Q: What is the target?

A: A nucleoplasmin-like domain-containing protein from the plant family Nyssaceae, possibly just one domain of it. All structures and binding outcomes here come from computation, not measurement.

Q: Here is the target sequence: MVFWGMEVQPGELSVCPMIRRGAKIYITQATLGDGPTEEKCILLCAGGRLRTPPIFLCSLPAGRKDSCPLNLEIDDEVIFSVAGERSIHISGFVRE

And the starting nanobody, numbered sequentially along its chain: EVQLVESGGGLVQAGGSLRLSCVASGITIKNDIMAWYRQPPGNERDWVATILLNVTFYADSVKGRFTVSRDNAKNTLYLQMNSLEPEDTATYYCWDQNNNIWGQGTLVTVSS

Here is the predicted structure of the unmutated complex.
């Protein structure tokens, strides 16, 4: 079991590549990154094949809720993005 | 009364371009999850593109050719369609996900 994390930048698509066969990424938390704005940020996720619309994972209204728990298992390529002005850090672990 | 009205569809030659509009009334769409879907003749409705604030997602089949945008002053969603192919022939629908409101659709026919 190995720590895993990435920072998802606002307004961009961040590719989370498929890990080697047999390994999964478990994403357990999203945490609002630093920034000057008090606006809400929204974490979105879509499958890497882009056949289906993105899914709304959590909303982080700055100053009221700065983190949220997640329970995601990732075994294929996915794409993350943040709607808003700040980044969101997603973290968890890799397990085979 | 809340409604979305699409326009800008028509007949176009392969390789051509069209710009679709979706004018919203009775709601303000600037903070809503807005999407374009299309229904090819005799087929199911397929996702095309989604926009929320500063983020856009595109179906793989249209990425690089289509651009979704929004003009908040006009409360209008747009779909710019370039390099059109016969496979893009469909009725295009605008959807406000937050309010679950669909437009009536605008027909796009791409001839070879």
């Amino acid at each position: 079991m190995v720590f895993w994390g990435m920072e998802v930048q606002p307004g961009e698509l961040s590719v989370c590549p498929m890990i080697r066969r047999g390994a999964k990424i478990y994403i357990t938390q999203a945490t609002l990154g630093d920034g000057p704005t008090e606006e809400k940020c929204i974490l979105l996720c879509a499958g890497g094949r882009l056949r289906t619309p993105p899914i709304f994972l959590c909303s982080l209204p700055a100053g009221r809720k700065d983190s949220c728990p997640l329970n995601l298992e990732i075994d294929d390529e996915v794409i993350f993005s943040v709607a808003g002005e700040r980044s969101i850090h997603i973290s968890g672990f890799v397990r085979e | 009364e809340v409604q979305l009205v699409e326009s800008g569809g028509g007949l176009v030659q392969a390789g051509g371009s069209l710009r679709l509009s979706c004018v919203a009334s009775g709601i303000t769409i600037k903070n809503d999850i807005m999407a374009w879907y299309r229904q090819p003749p005799g087929n199911e409705r397929d996702w095309v593109a989604t926009i929320l604030l500063n983020v856009t997602f595109y179906a793989d089949s249209v990425k690089g050719r289509f651009t979704v945008s929004r003009d908040n002053a006009k409360n209008t969603l747009y779909l710019q369609m370039n390099s059109l192919e016969p496979e893009d022939t469909a009725t295009y629908y605008c959807w406000d996900q937050n309010n679950n409101i669909w437009g009536q659709g605008t027909l796009v026919t791409v001839s070879s």

Where does it sit?

A: On a largely hydrophobic patch of target strands, including I42, L44, A46, F56, S81 and A83, and on neighbouring loops bearing L13, L50 to P54, and G84. Edits always refer to the binder.

Q: What do L53P and N100K do to affinity?

A: They raise it, in the prediction. Binder position 53, in CDR2, gives up its contact with target A83, while CDR3 position 100 has no lasting contact either way. Binder I33 newly meets target L44, F56 and A83, so the benefit may be indirect. Both edits are kept.

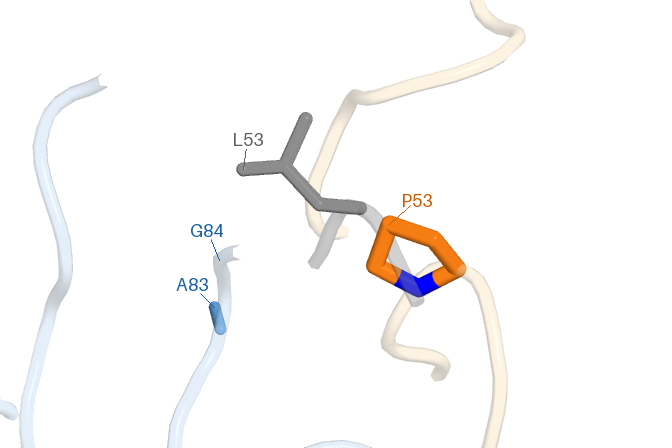
L53P near target A83 and G84, with the old side chain gray, the new one orange and target residues blue. Dashes in these pictures mark polar contacts in a single prediction; some don't hold up in repeat predictions, and the text doesn't count them.

Q: Do I33F and L52W improve on the best design so far?

A: No, they are a large predicted step backward. Binder I33, in CDR1, and L52, in CDR2, both rest against target L44 and A83. The variant has no reliable placement, perhaps because two bulky rings crowd that shared space.

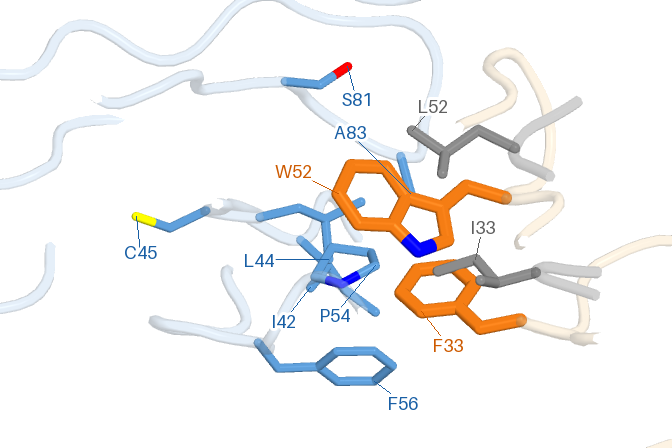
L52W and I33F beside target I42, L44, F56 and A83.

Q: How is binding affected by I33Q and T56V?

A: Very negatively, as modelled. Binder Q33 keeps target F56 but loses L44 and A83, while CDR2 position 56 only grazes target L13 either way. Losing hydrophobic cover may hurt in this setting, though other contacts shift too.

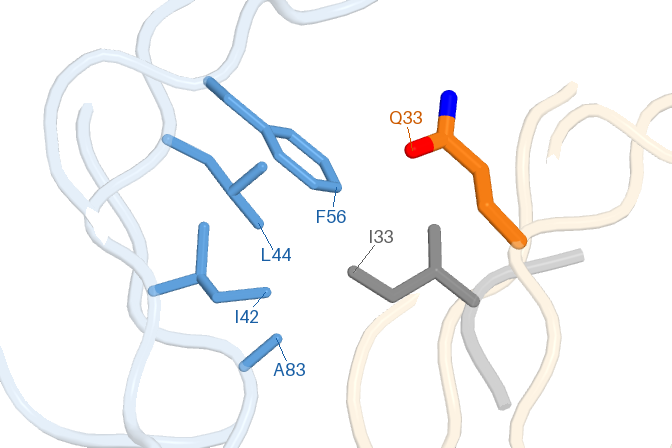
I33Q beside target L44, F56 and A83.

Q: Do T50Y and P53L weaken binding?

A: Yes, greatly, by prediction. Binder T50, in CDR2, lies against target P54, while binder P53 has no stable partner. No convincing pose emerges to explain the loss, but the starting design already has leucine at 53, so suspicion falls on tyrosine in these surroundings.

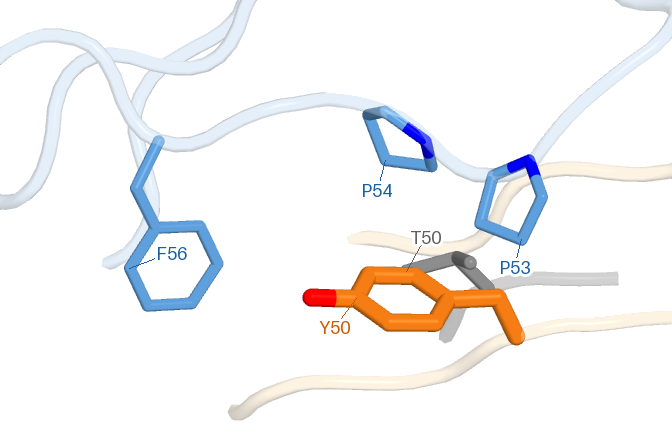
T50Y near target P53, P54 and F56.

Q: Do I33V and Y58I strengthen, weaken or preserve binding?

A: Strengthen it, by this estimate. The smaller binder V33 retains target L44 and F56 but releases A83, and CDR2 position 58 still just brushes target L50. Binder Q97 gains a hydrogen bond to the backbone of target P54, which may help. Both edits carry forward.

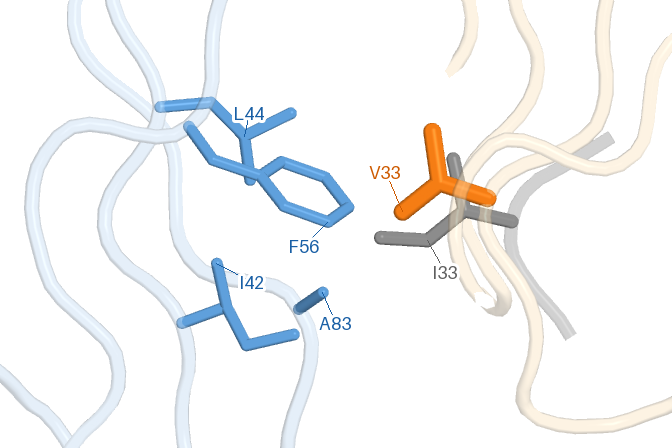
I33V among target I42, L44, F56 and A83.

Q: What do V33Q and T50Y do to affinity?

A: They sharply reduce predicted affinity. Binder V33 covers target L44 and F56, and binder T50 meets target P54. With a polar amide and a large ring in their places, no dependable pose remains, so the cause is unclear.

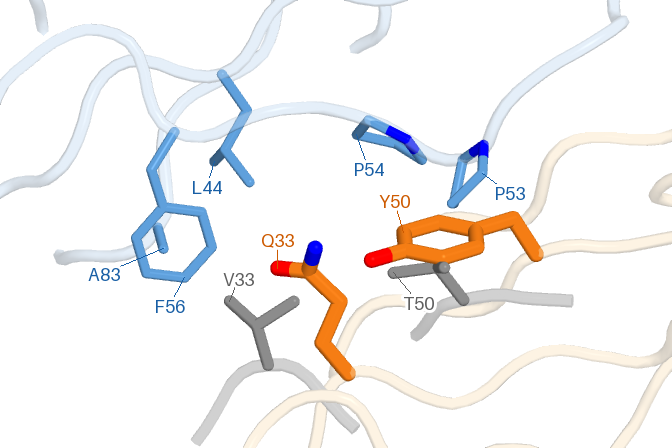
V33Q and T50Y near target L44, P54 and F56.

Q: Are F57L, I58W, Q97R and N98Y an improvement?

A: No, a major predicted setback. Binder F57, in CDR2, spans target L13, A46, P54, I79 and S81, while I58 skims target L50. In CDR3, Q97 and N98 touch target F56, and Q97 supplies its hydrogen bond. The variant finds no settled pose. Losing the ring at 57 is one plausible cause among several.

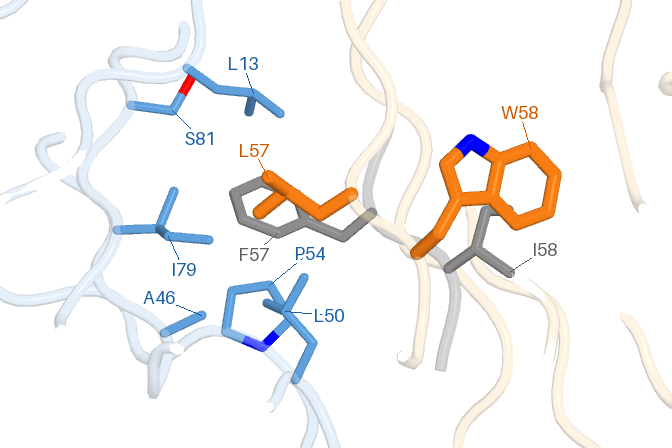
F57L and I58W near target L13, A46, L50 and P54.

Q: How is binding affected by V33Q, T50Y, L52Y and P53L?

A: Positively, as computed. Binder Q33 keeps only target F56, but Y50 lies against both target P53 and P54. Binder Y52 trades target L44 for I42 and F56 while retaining A83, which binder L53 also meets. Binder V55 picks up target L44 and S81, and binder N54 bonds to the backbone of target G84, though the Q97 bond goes.

Three of these edits appear in earlier losing candidates. L52Y is the newcomer and may make the others fit, but it is never tested alone. All four are kept.

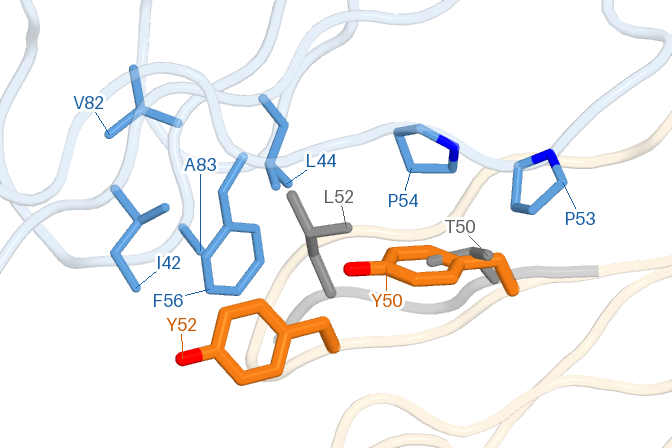
L52Y and T50Y against target I42, P53, P54, F56 and A83.

Q: Do Y50F and L53I weaken binding?

A: No, predicted binding looks about the same. Binder F50 keeps target P54 and exchanges target P53 for L44, while binder I53 loses target A83. The hydroxyl at 50 and that contact from 53 both seem dispensable. The best design so far stands.

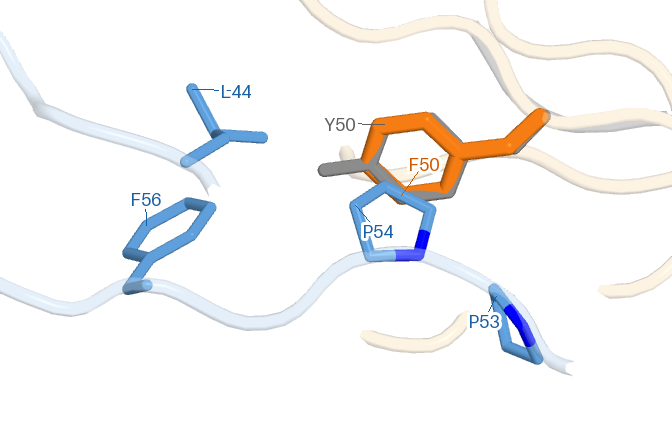
Y50F beside target L44, P53 and P54.

Q: Do Y52F, L53Y, F57W and I58N strengthen, weaken or preserve binding?

A: Weaken it, by this estimate. Binder F52 keeps the tyrosine's partners, while Y53 and N58 hardly reach the target. Binder W57 spreads further and hydrogen-bonds to target S81, but binder D60 stops packing against target L50. The contacts don't readily explain the decline: touching more need not help.

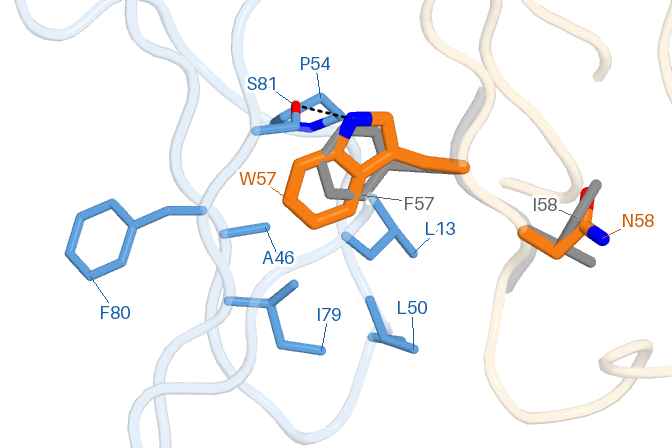
F57W and I58N near target L13, A46, L50 and S81.

Q: What do N54W and V55P do to affinity?

A: They cut it steeply, in the prediction. In CDR2, binder W54 touches target G11 but loses asparagine's hydrogen bond to target G84. Binder P55 keeps target L44 and A83, swapping S81 for G11. The missing bond or proline's backbone constraint could be responsible.

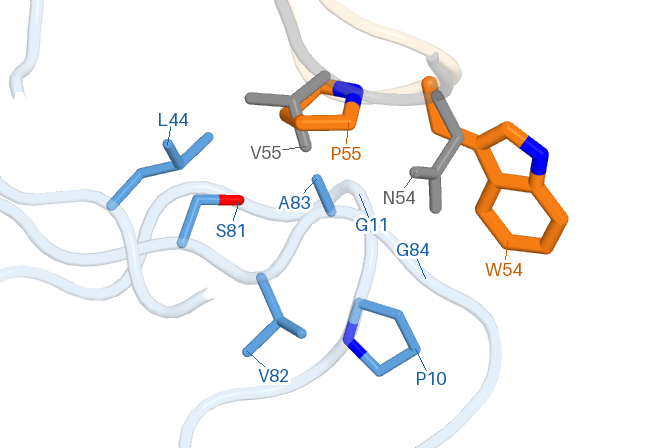
V55P and N54W near target G11, L44, A83 and G84.

Q: Do Y50A and F57Y beat the best design so far?

A: No, they are predicted to fall far behind, with no trustworthy pose. Alanine removes the binder ring lying on target P53 and P54, and tyrosine adds a hydroxyl near hydrophobic target L13 and A46. Either might be costly.

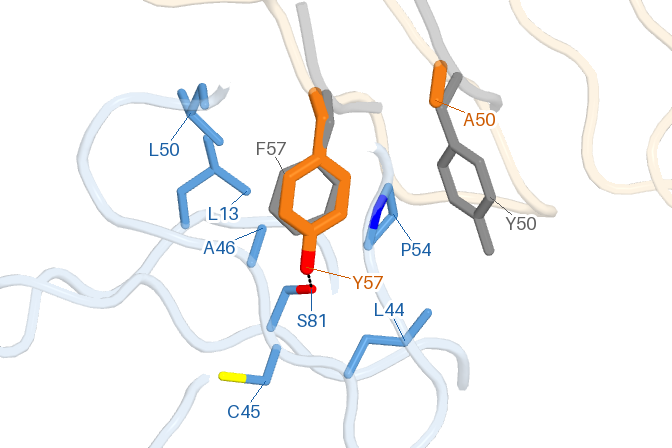
F57Y and Y50A near target L13, A46 and P54.

Q: How is binding affected by N54I and F57D?

A: Very badly, as modelled, and the placement is uncertain. Isoleucine's side chain cannot hydrogen-bond to target G84, and aspartate would put a charge where binder F57 covers mostly nonpolar surface, which is probably unfavorable.

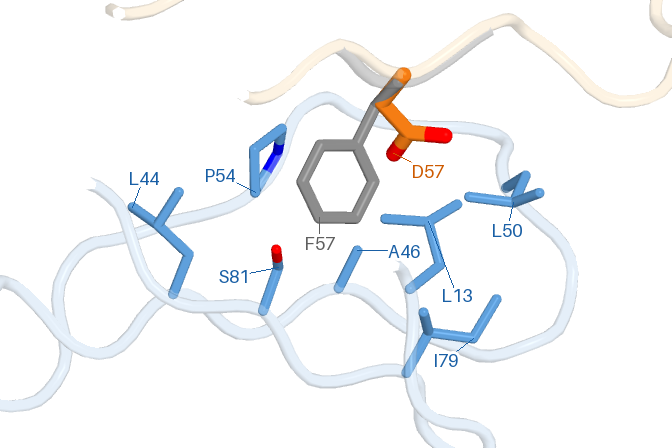
F57D near target L13, A46 and P54, with the variant laid onto the earlier design's pose.

Q: Do Y50T, Y52G, N54D and F57M weaken binding?

A: Yes, severely, by prediction, leaving no credible pose. The binder loses rings that contact target P54, F56 and L13, plus the amide donating to target G84. The blame cannot be divided among them.

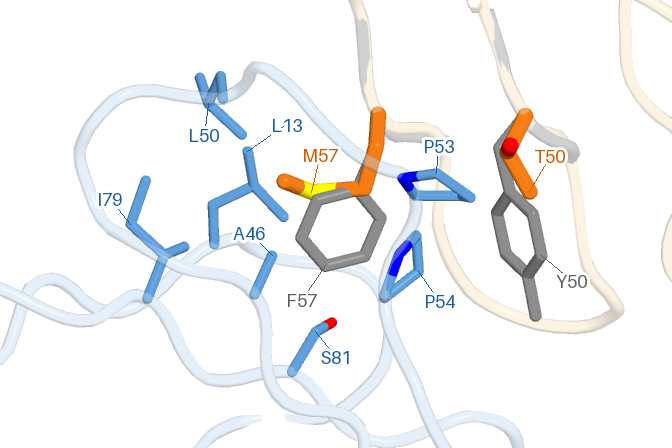
F57M and Y50T near target L13, P53 and P54, with the variant laid onto the earlier design's pose.

Q: Do N54H and V55N strengthen, weaken or preserve binding?

A: Weaken it greatly, by this estimate. Binder H54 loses the bond to target G84 and merely grazes target E85. Binder N55 holds target A83 but drops L44 and S81, suggesting valine suits this strand surface better.

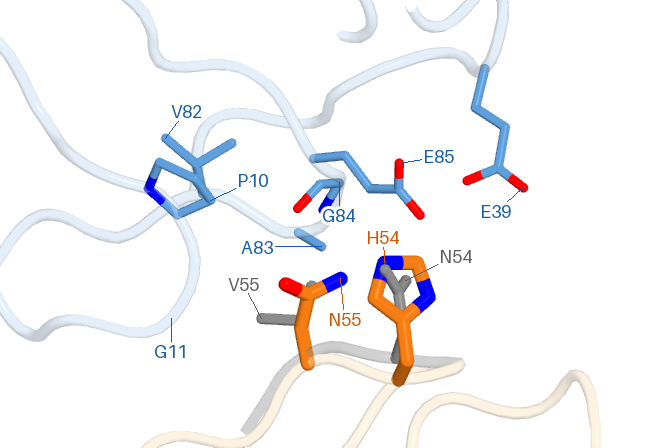
V55N and N54H near target A83, G84 and E85, with the old binder laid onto the new pose.

Q: What do Y50F, L53Y, N54T and F57D do to affinity?

A: They lower predicted affinity drastically, and no pose is convincing. Binder F50 is tolerated earlier, and position 53 only meets target A83. Likelier causes are the charge at 57 and losing the asparagine that bonds to target G84.

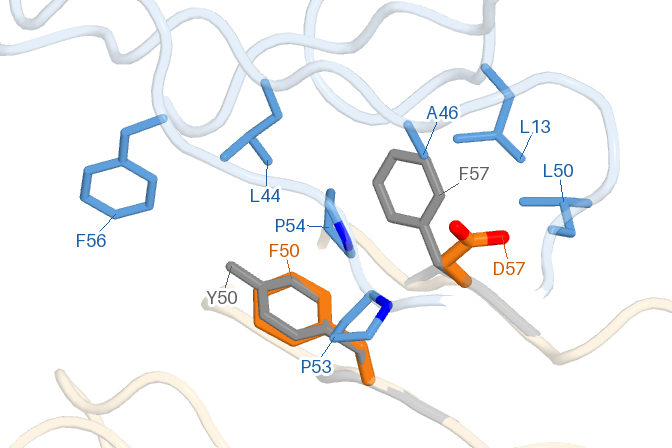
F57D and Y50F near target L13, A46 and P54, with the variant laid onto the earlier design's pose.

Q: Are Q33N and Y50L an improvement?

A: No, a big predicted step backward. The shorter binder N33 scarcely reaches target F56, binder L50 keeps target P54 but loses P53, and binder V55 leaves target L44. Reduced reach and the missing flat ring may both matter.

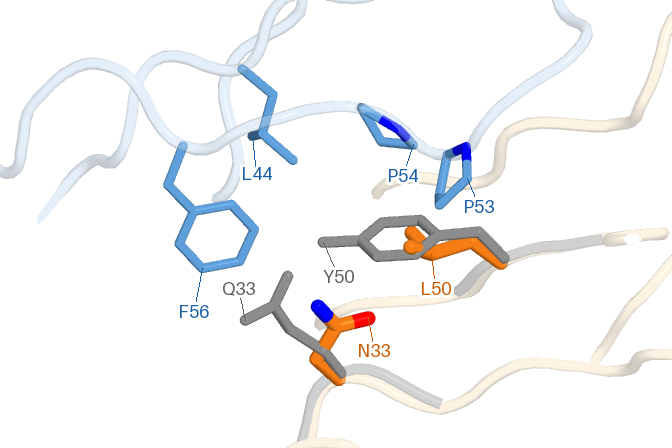
Y50L and Q33N near target L44, P53, P54 and F56.

Q: Which design is best overall?

A: The candidate made with V33Q, T50Y, L52Y and P53L, which also inherits I58 and K100. It is predicted to bind far better than the start, with a confidently modelled interface.

Its sequence is: EVQLVESGGGLVQAGGSLRLSCVASGITIKNDQMAWYRQPPGNERDWVAYIYLNVTFIADSVKGRFTVSRDNAKNTLYLQMNSLEPEDTATYYCWDQNNKIWGQGTLVTVSS

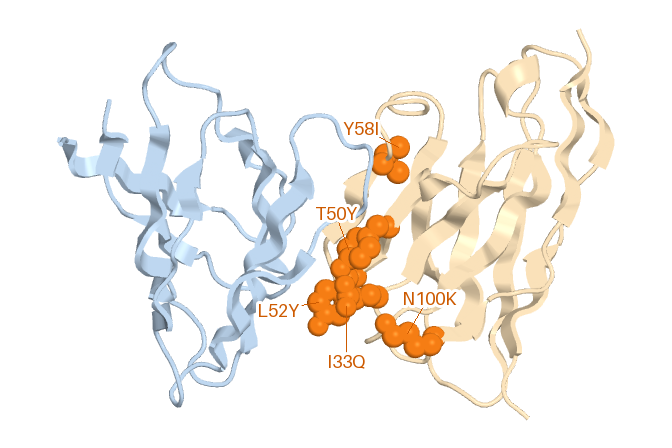
The final complex, target pale blue and binder pale orange, with side chains that differ from the start as orange spheres.

Q: What does this target want from a binder?

A: The predictions favor an aromatic-rich CDR2: tyrosine or phenylalanine at 50 against target P54, tyrosine at 52 over target I42, F56 and A83, and phenylalanine at 57 across target L13, A46 and P54. Between them, they favor N54 bonding to the backbone of target G84 and a small hydrophobic V55 on the strands. Framework W47 and D60, never edited, hold the target loop around L50. Binder position 53 is more forgiving.

Context matters, since Q33 and Y50 succeed only in combination with Y52 and L53. The predictions disfavor paired bulky rings at 33 and 52, shrinking 50 once Y52 is present, and replacing N54, V55 or F57, especially with a charge at 57, although each of those warnings rests on combined edits.